Substitutions in a nanobody against a Mesorhizobium acyl carrier protein

The target is an acyl carrier protein from an unclassified Mesorhizobium, and the starting binder is a nanobody.

Target sequence: MSSIERPVSPSGDVDAGRAGPKPAEIKDWITSYIARLLDLKPSTIGRTQTFDEIGLDSMMTIVMTEELGLWLGREIDPTSAYDHPTIERFSTHISTVQSC

Starting nanobody: QVQLQESGGGLVQAGDSLRLSCAASGRPIEDYIIGWFRQAPGKEREFVAASGRGTHYADSVKGRFTISRNNAKNTVYLQMNSLKPEDTAVYYCVAAIVVPAPDGDTFLVKYYWGQGTQVTVSS

Predicted starting complex, target first:
């Protein structure tokens, strides 16, 4: 296991040769991130709740979007979270958009 | 702790431009996501733009507003072009940083807000 610490996750699960995460992987990442950010159990976070209903404010949403971009290795348009304001819609949108 | 002071607001006509400044002190702006929110009378505070690893804009201002930063002056700017009456609001600068919570298992987002600067766009 490489422990190279630059913006990569320390778990070492990410394969640099992957075509990109599937929607389910993105959903799980976002759910985990929000759970850690708001100190919630992941099971209490509804995938069809809006980010606002879950408890994210706009800056938290931007922070999450930038961290997601680091994990994916690409920039994410933060307005995507406003146009697709649930975990389900946002993750589906992200998985269908090619890296710029 | 970072402290923020906005300037550059005023009264302008529809179609005019204004440039807002957010001068930071106490900490380098490089450590933060810096952004702008606005609050119109009778409405909730809404996101306008942010500068972090990239730039981020609300749909209502995309193409008209540009956020930028000058790290040497520790200052963030919001260039507002093609202003409309619906852009009338108090504009607040905000800095956000994510830090580990004391328990080590969760995060905290710390926010630092300026006092606001009024922008009024008459038709």
């Amino acid at each position: 296991m490489s422990s190279i610490e630059r913006p990569v996750s320390p778990s070492g699960d990410v394969d640099a040769g992957r075509a990109g995460p599937k929607p389910a992987e993105i959903k799980d990442w976002i759910t985990s991130y929000i759970a850690r950010l708001l100190d919630l159990k992941p099971s209490t976070i509804g995938r069809t709740q809006t980010f606002d209903e879950i408890g994210l404010d706009s800056m938290m949403t931007i922070v999450m979007t930038e961290e997601l971009g680091l994990w994916l290795g690409r920039e994410i348009d933060p307005t995507s979270a406003y146009d697709h304001p649930t975990i389900e819609r946002f993750s589906t949108h992200i998985s269908t958009v090619q890296s710029c | 702790q970072v402290q923020l002071q906005e300037s550059g607001g005023g009264l302008v006509q529809a179609g005019d431009s204004l440039r807002l400044s957010c001068a930071a002190s106490g900490r380098p702006i490089e450590d933060y996501i810096i952004g702008w929110f606005r609050q119109a009378p009778g409405k909730e505070r809404e996101f306008v733009a942010a500068s972090g690893r990239g730039t981020h804009y609300a749909d209502s201002v995309k193409g008209r507003f540009t956020i930028s930063r000058n790290n040497a002056k520790n200052t963030v700017y919001l260039q507002m072009n093609s202003l409309k009456p619906e852009d009338t609001a108090v504009y607040y600068c905000v800095a956000a940083i994510v830090v580990p919570a004391p328990d080590g298992d969760t995060f905290l987002v710390k926010y630092y807000w300026g006092q606001g600067t009024q922008v009024t766009v008459s038709s």

Every structure and every change in binding described here is computed, and none is measured. Numbering runs sequentially along each chain, and residues belong to the nanobody unless marked as the target's.

The starting design sits on a largely helical surface. Ile33 in CDR1, framework Phe37 and Phe47, and Val94, Ala96 and Val98 in CDR3 gather around target Met59, Ile62 and Val63. In CDR2, His56 and the backbone of Arg53 hydrogen-bond to target Glu66. Farther along CDR3, Thr106 and Phe107 lie against target Arg36 and its neighbors, while Tyr111 hydrogen-bonds to target Asp57. Each variant is made from, and compared with, the best design so far, called the parent sequence.

1. Problem: Is T106P predicted to improve or worsen binding? Solution: Neither; it looks neutral. Thr106 in CDR3 rests against target Arg36 and Asp39, whereas proline finds no lasting contact. The pose shifts and Phe107 loses its backbone hydrogen bond to target Arg36, but new packing by Val98 and Val109 may compensate. The parent sequence stays.

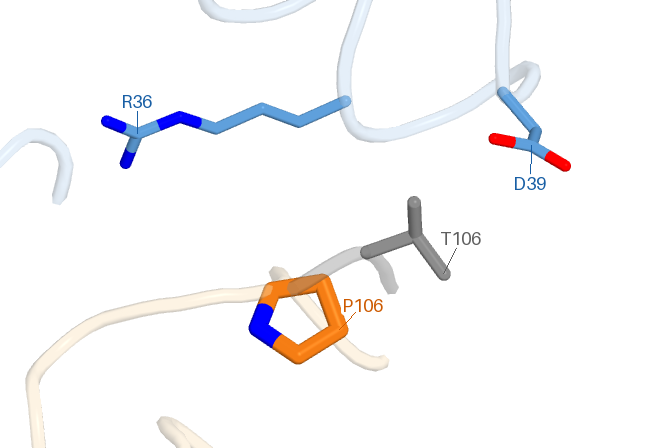
T106P beside target Arg36 and Asp39, with the old side chain gray, the new one orange and target residues blue. Only one of the repeated predictions is pictured each time, with dashes for its possible hydrogen bonds; the discussion ignores those that don't recur across predictions.

2. Problem: Is the interaction likely to be reinforced by G54F? Solution: No, it is likely left as is. Gly54 in CDR2 only grazes target Glu66, while phenylalanine reaches target Glu75, Ile76 and Pro78. Some CDR3 packing on target Leu37 and Asp39 disappears, possibly offsetting the added surface. Glycine stays.

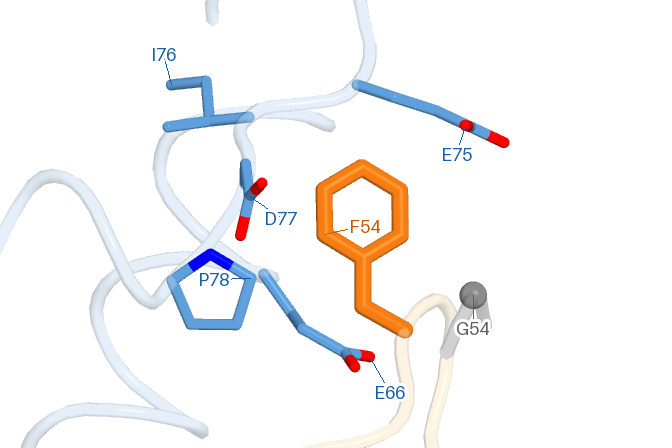
G54F with target Glu66, Glu75, Ile76, Asp77 and Pro78.

3. Problem: Is predicted binding gained or reduced with I97R? Solution: Neither; it is about unchanged. Neither isoleucine nor arginine at this CDR3 position touches the target consistently, which probably explains why the new charge matters so little. The substitution is dropped.

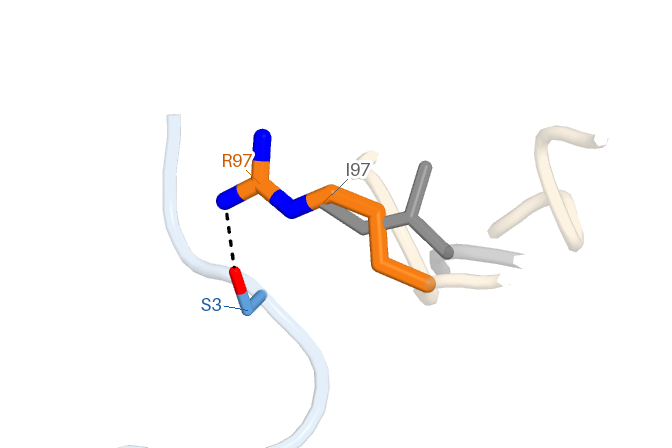
I97R with target Ser3.

4. Problem: What happens to predicted binding with I33K+V109I? Solution: It gets weaker. Ile33 in CDR1 packs against target Met59, Ile62, Val63 and Glu66, and Val109 in CDR3 against target Leu37 and Met60. The variant cannot be placed reliably, so its contacts are unknown. A charged lysine in a mostly hydrophobic patch is a plausible cause, but the two effects cannot be separated. Both substitutions are dropped.

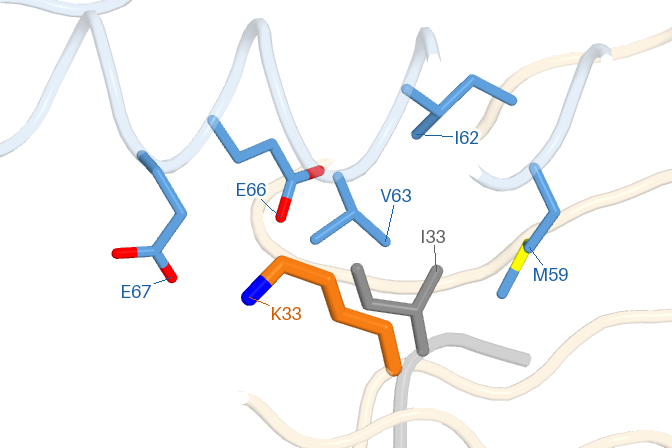
The I33K substitution with target Met59, Ile62, Val63, Glu66 and Glu67.

5. Problem: Is binding expected to be tighter or looser after G52D? Solution: Looser. Gly52 in CDR2 just brushes target Glu66, and with aspartate the binding arrangement becomes uncertain. There may be little room for a side chain here, and a carboxylate could also repel that glutamate. Glycine stays.

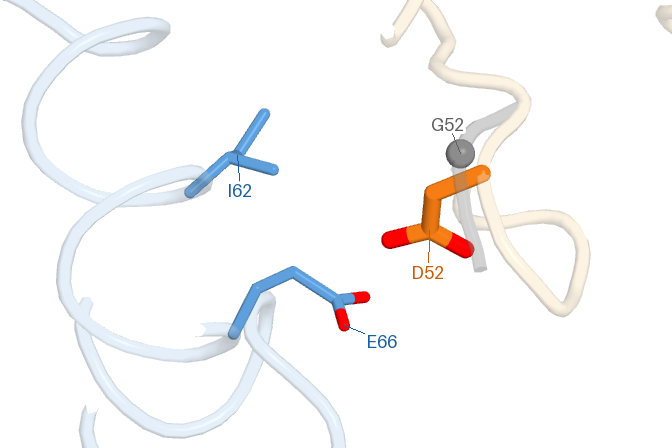
G52D with target Ile62 and Glu66.

6. Problem: Indicate whether T55V+A58S raises, lowers or preserves predicted binding. Solution: It preserves it. In CDR2, Thr55 and Ala58 only skim target Pro78 and Thr79, respectively, and neither replacement holds a contact. These edge positions seem to contribute little, and the parent sequence stays.

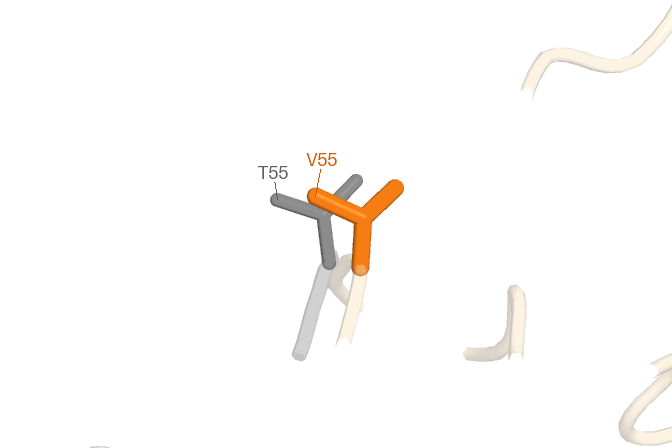
The T55V substitution, with no target residue near enough to draw.

7. Problem: Does F107T improve or worsen modelled binding? Solution: Neither; it looks neutral. Phe107 in CDR3 covers target Tyr33, Arg36 and Leu37 and shares a backbone hydrogen bond with that arginine. Threonine keeps only the contact with target Tyr33, while Val98 and Val109 gain packing. An aromatic ring therefore appears dispensable, but the variant is not carried forward.

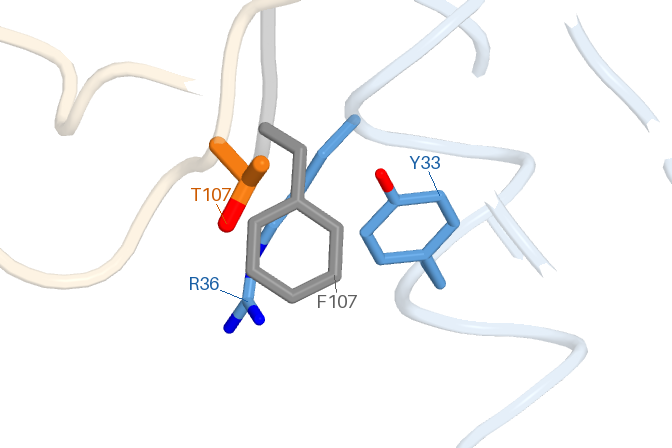
F107T with target Tyr33 and Arg36, the old binder laid onto the new pose.

8. Problem: Is the interaction likely to be reinforced by R53N+D59S? Solution: No, it is likely much the same. In CDR2, Asn53 keeps the backbone hydrogen bond to target Glu66 and adds another, but gives up the arginine's packing on target Leu70. Ser59 removes a negative charge near target Asp83. Meanwhile the pose shifts and Tyr111 loses its bond to target Asp57, so gains and losses may cancel. Neither substitution is kept.

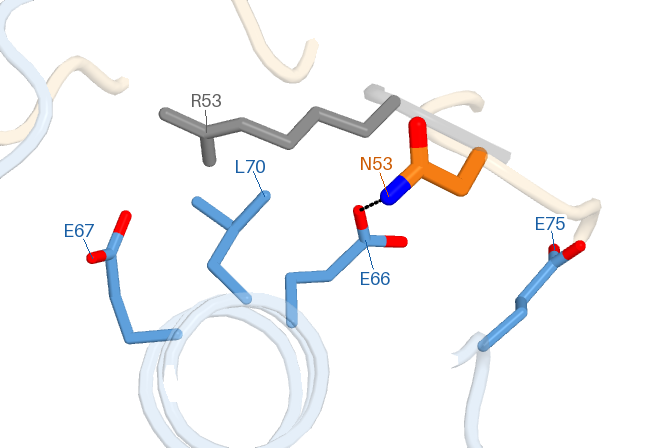
The R53N substitution with target Glu66, Glu67, Leu70 and Glu75.

9. Problem: Is predicted binding gained or reduced with T55V alone? Solution: Neither. Threonine grazes target Pro78, and the similarly sized valine grazes target Glu75. The hydroxyl seems unimportant at this fringe of CDR2, and the parent sequence stays.

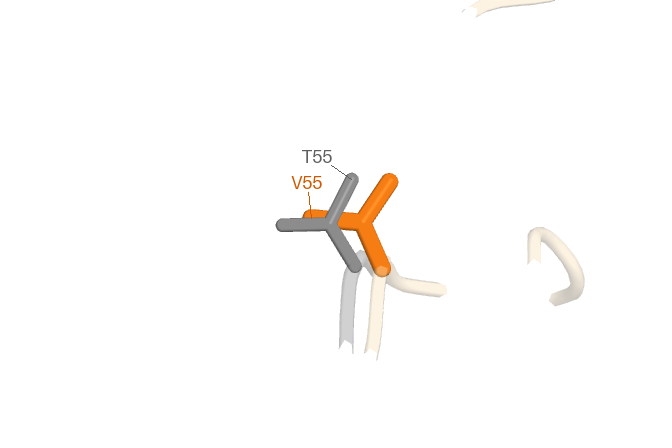
T55V, with no target residue close enough to appear.

10. Problem: What happens to predicted binding with H56Y? Solution: It improves greatly. Like histidine, tyrosine at this CDR2 position packs against target Ile62, Glu66 and Pro78 and hydrogen-bonds to the glutamate. Elsewhere, Phe37 leaves target Ser58, and Asp59 no longer lies close to the like charge of target Asp83. The contacts alone do not explain so large a gain, though the bigger ring may fill the site better and place its hydroxyl well. This variant becomes the parent sequence.

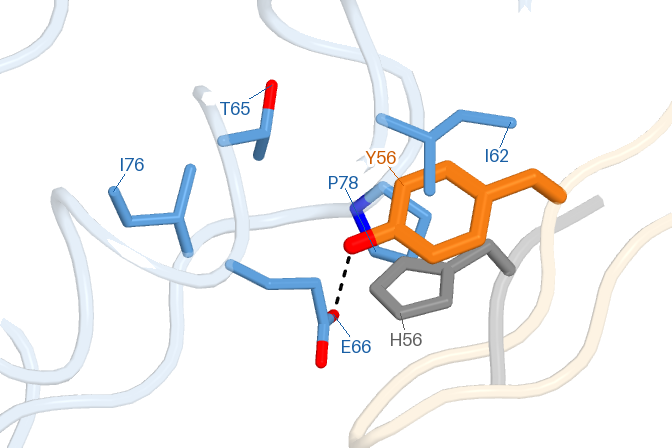
H56Y with target Ile62, Thr65, Glu66, Ile76 and Pro78.

11. Problem: Is binding expected to be tighter or looser after T106K+F107L? Solution: Tighter. In CDR3, Lys106 gives up the threonine's packing on target Arg36, keeps that on target Asp39 and adds a salt bridge to the aspartate. Leu107 retains the phenylalanine's contacts, including the backbone hydrogen bond. Complementary charge and a well-fitting aliphatic side chain could each help, so the credit belongs to the pair. Both join H56Y in the parent sequence.

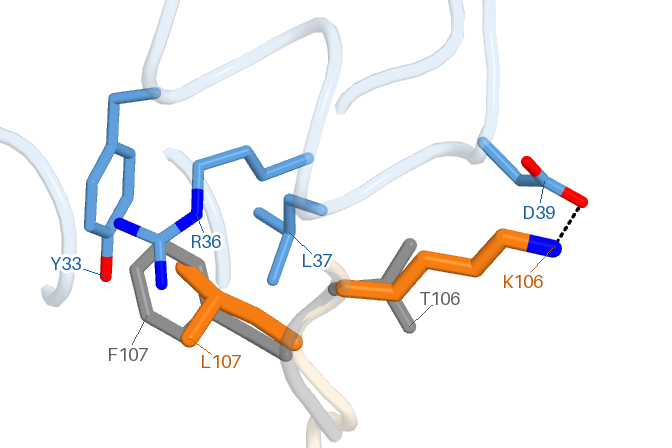
T106K+F107L with target Tyr33, Arg36, Leu37 and Asp39.

12. Problem: Indicate whether Y111F raises, lowers or preserves predicted binding. Solution: It lowers it. Either ring at this CDR3 position packs against target Met59, but phenylalanine lacks the hydroxyl and loses the hydrogen bond to target Asp57. That loss is the likely cause, and a new contact between Tyr56 and target Thr65 does not make up for it. Tyrosine stays.

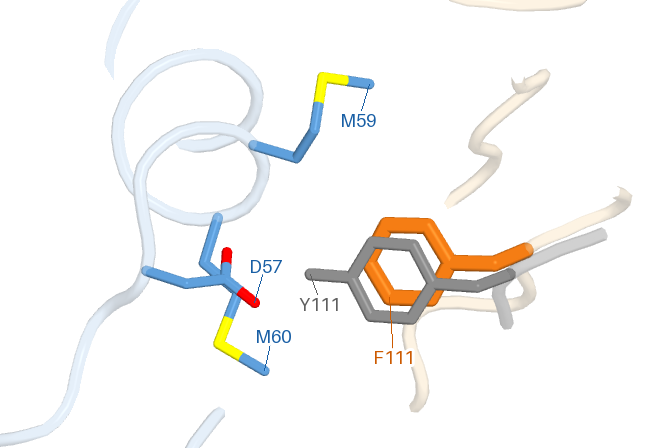
Y111F with target Asp57, Met59 and Met60.

13. Problem: Is A96L predicted to improve or worsen binding? Solution: It improves it. In the current parent sequence, Ala96 in CDR3 scarcely reaches target Met59, whereas leucine packs against both target Met59 and Val63. Tyr111 also gains contact with target Met60, though Ile33 leaves target Glu66. The longer side chain probably fills a hydrophobic gap, and A96L is carried forward.

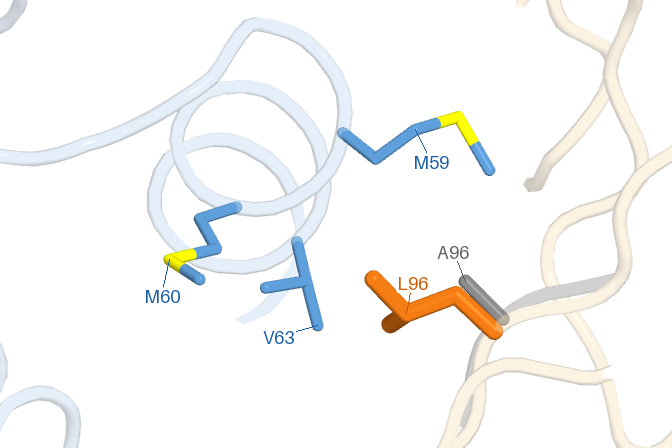
A96L with target Met59, Met60 and Val63.

14. Problem: Is the interaction likely to be reinforced by G52M+K106Q? Solution: No, it is likely undermined severely. Where Gly52 hardly meets target Glu66, methionine presses against target Ile4, Val63 and Glu66. Gln106 loses the salt bridge to target Asp39. Arg53 gains salt bridges to target Glu66 and Glu67, but Ile33 leaves target Ile62 and Asp59 loses its hydrogen bond to target Tyr82. Crowding at position 52 would fit the G52D result too, although the lost lysine may contribute. Both substitutions are dropped.

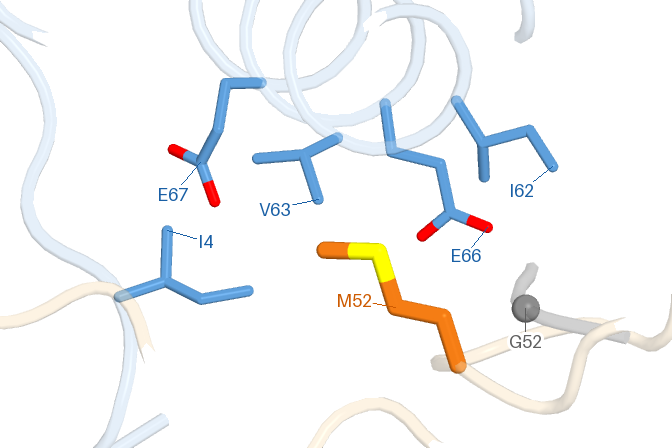
The G52M substitution with target Ile4, Ile62, Val63, Glu66 and Glu67.

15. Problem: Is predicted binding gained or reduced with I33L? Solution: Neither; it is essentially unchanged. Leucine in CDR1 meets target Met59, Ile62 and Val63 just as isoleucine does, suggesting that hydrophobic bulk matters more here than exact branching. Isoleucine stays.

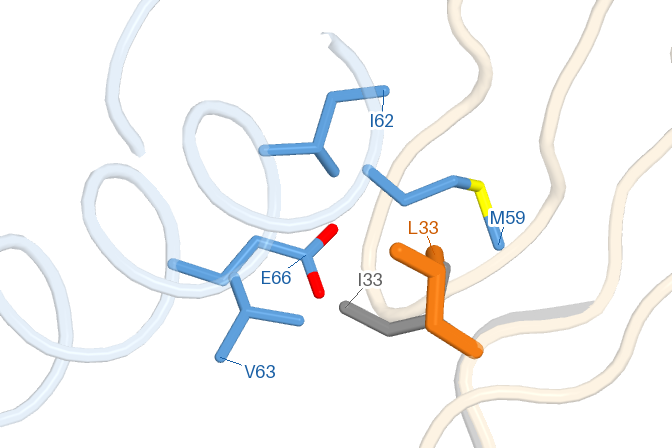
I33L with target Met59, Ile62, Val63 and Glu66.

16. Problem: What happens to predicted binding with G35E? Solution: It gets much weaker. Gly35 in CDR1 lightly touches target Met59, and glutamate packs directly against it. The pose shifts, separating Ile33 from target Met59, Phe47 from target Ser58, and Asp59 from its hydrogen-bond partner, target Tyr82. A larger, charged side chain probably disrupts this hydrophobic center. Glycine stays.

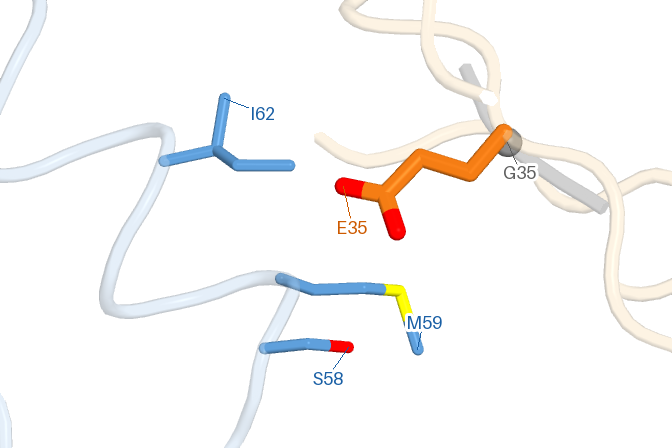
G35E with target Ser58, Met59 and Ile62.

17. Problem: Is binding expected to be tighter or looser after D105V? Solution: Neither, really. This CDR3 position hydrogen-bonds to target Arg36 through its backbone, which valine does equally. Lys106 loses its salt bridge to target Asp39 without an evident penalty, so that bridge may not be essential. The parent sequence stays.

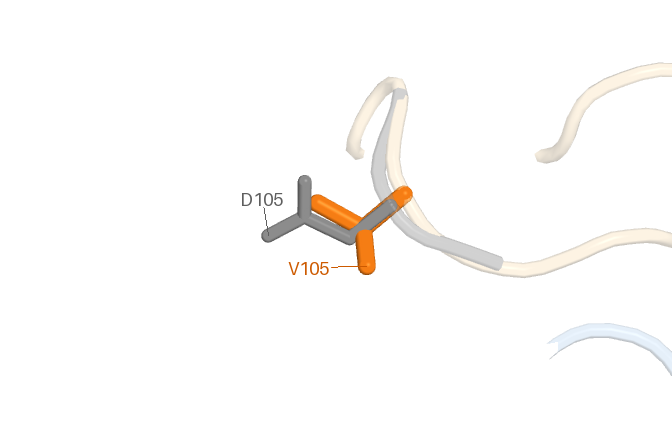
D105V, with no target residue within drawing range.

The best design overall carries H56Y+A96L+T106K+F107L. It is predicted to bind far better than the starting nanobody, and its interface is modelled with confidence.

Final nanobody: QVQLQESGGGLVQAGDSLRLSCAASGRPIEDYIIGWFRQAPGKEREFVAASGRGTYYADSVKGRFTISRNNAKNTVYLQMNSLKPEDTAVYYCVALIVVPAPDGDKLLVKYYWGQGTQVTVSS

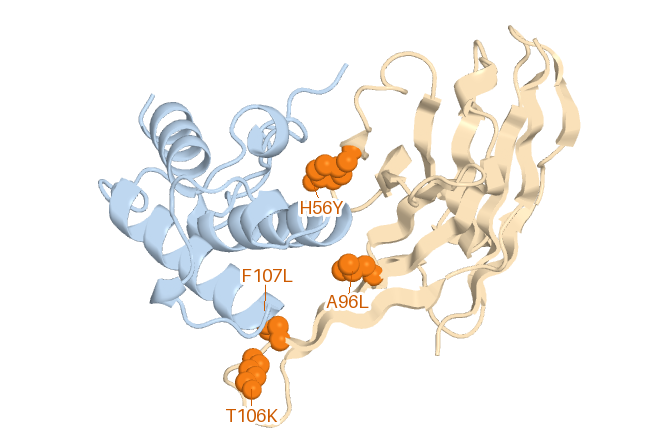
The final complex, with the target pale blue, the binder pale orange and the side chains that differ from the start as orange spheres.

The predictions favor a binder that covers target Met59, Ile62 and Val63 with hydrophobic side chains: isoleucine or leucine at 33 and leucine at 96. Beside this patch they favor two tyrosines, Tyr56 hydrogen-bonding to target Glu66 and Tyr111 to target Asp57. They also favor Lys106 and Leu107 as a pair, facing target Asp39 and the surface formed by target Tyr33, Arg36 and Leu37. Positions 55, 97 and 105 tolerate the substitutions tried, without gain. The predictions argue for keeping glycine at 35 and 52, and against removing the Tyr111 hydroxyl or pushing charge into the hydrophobic center.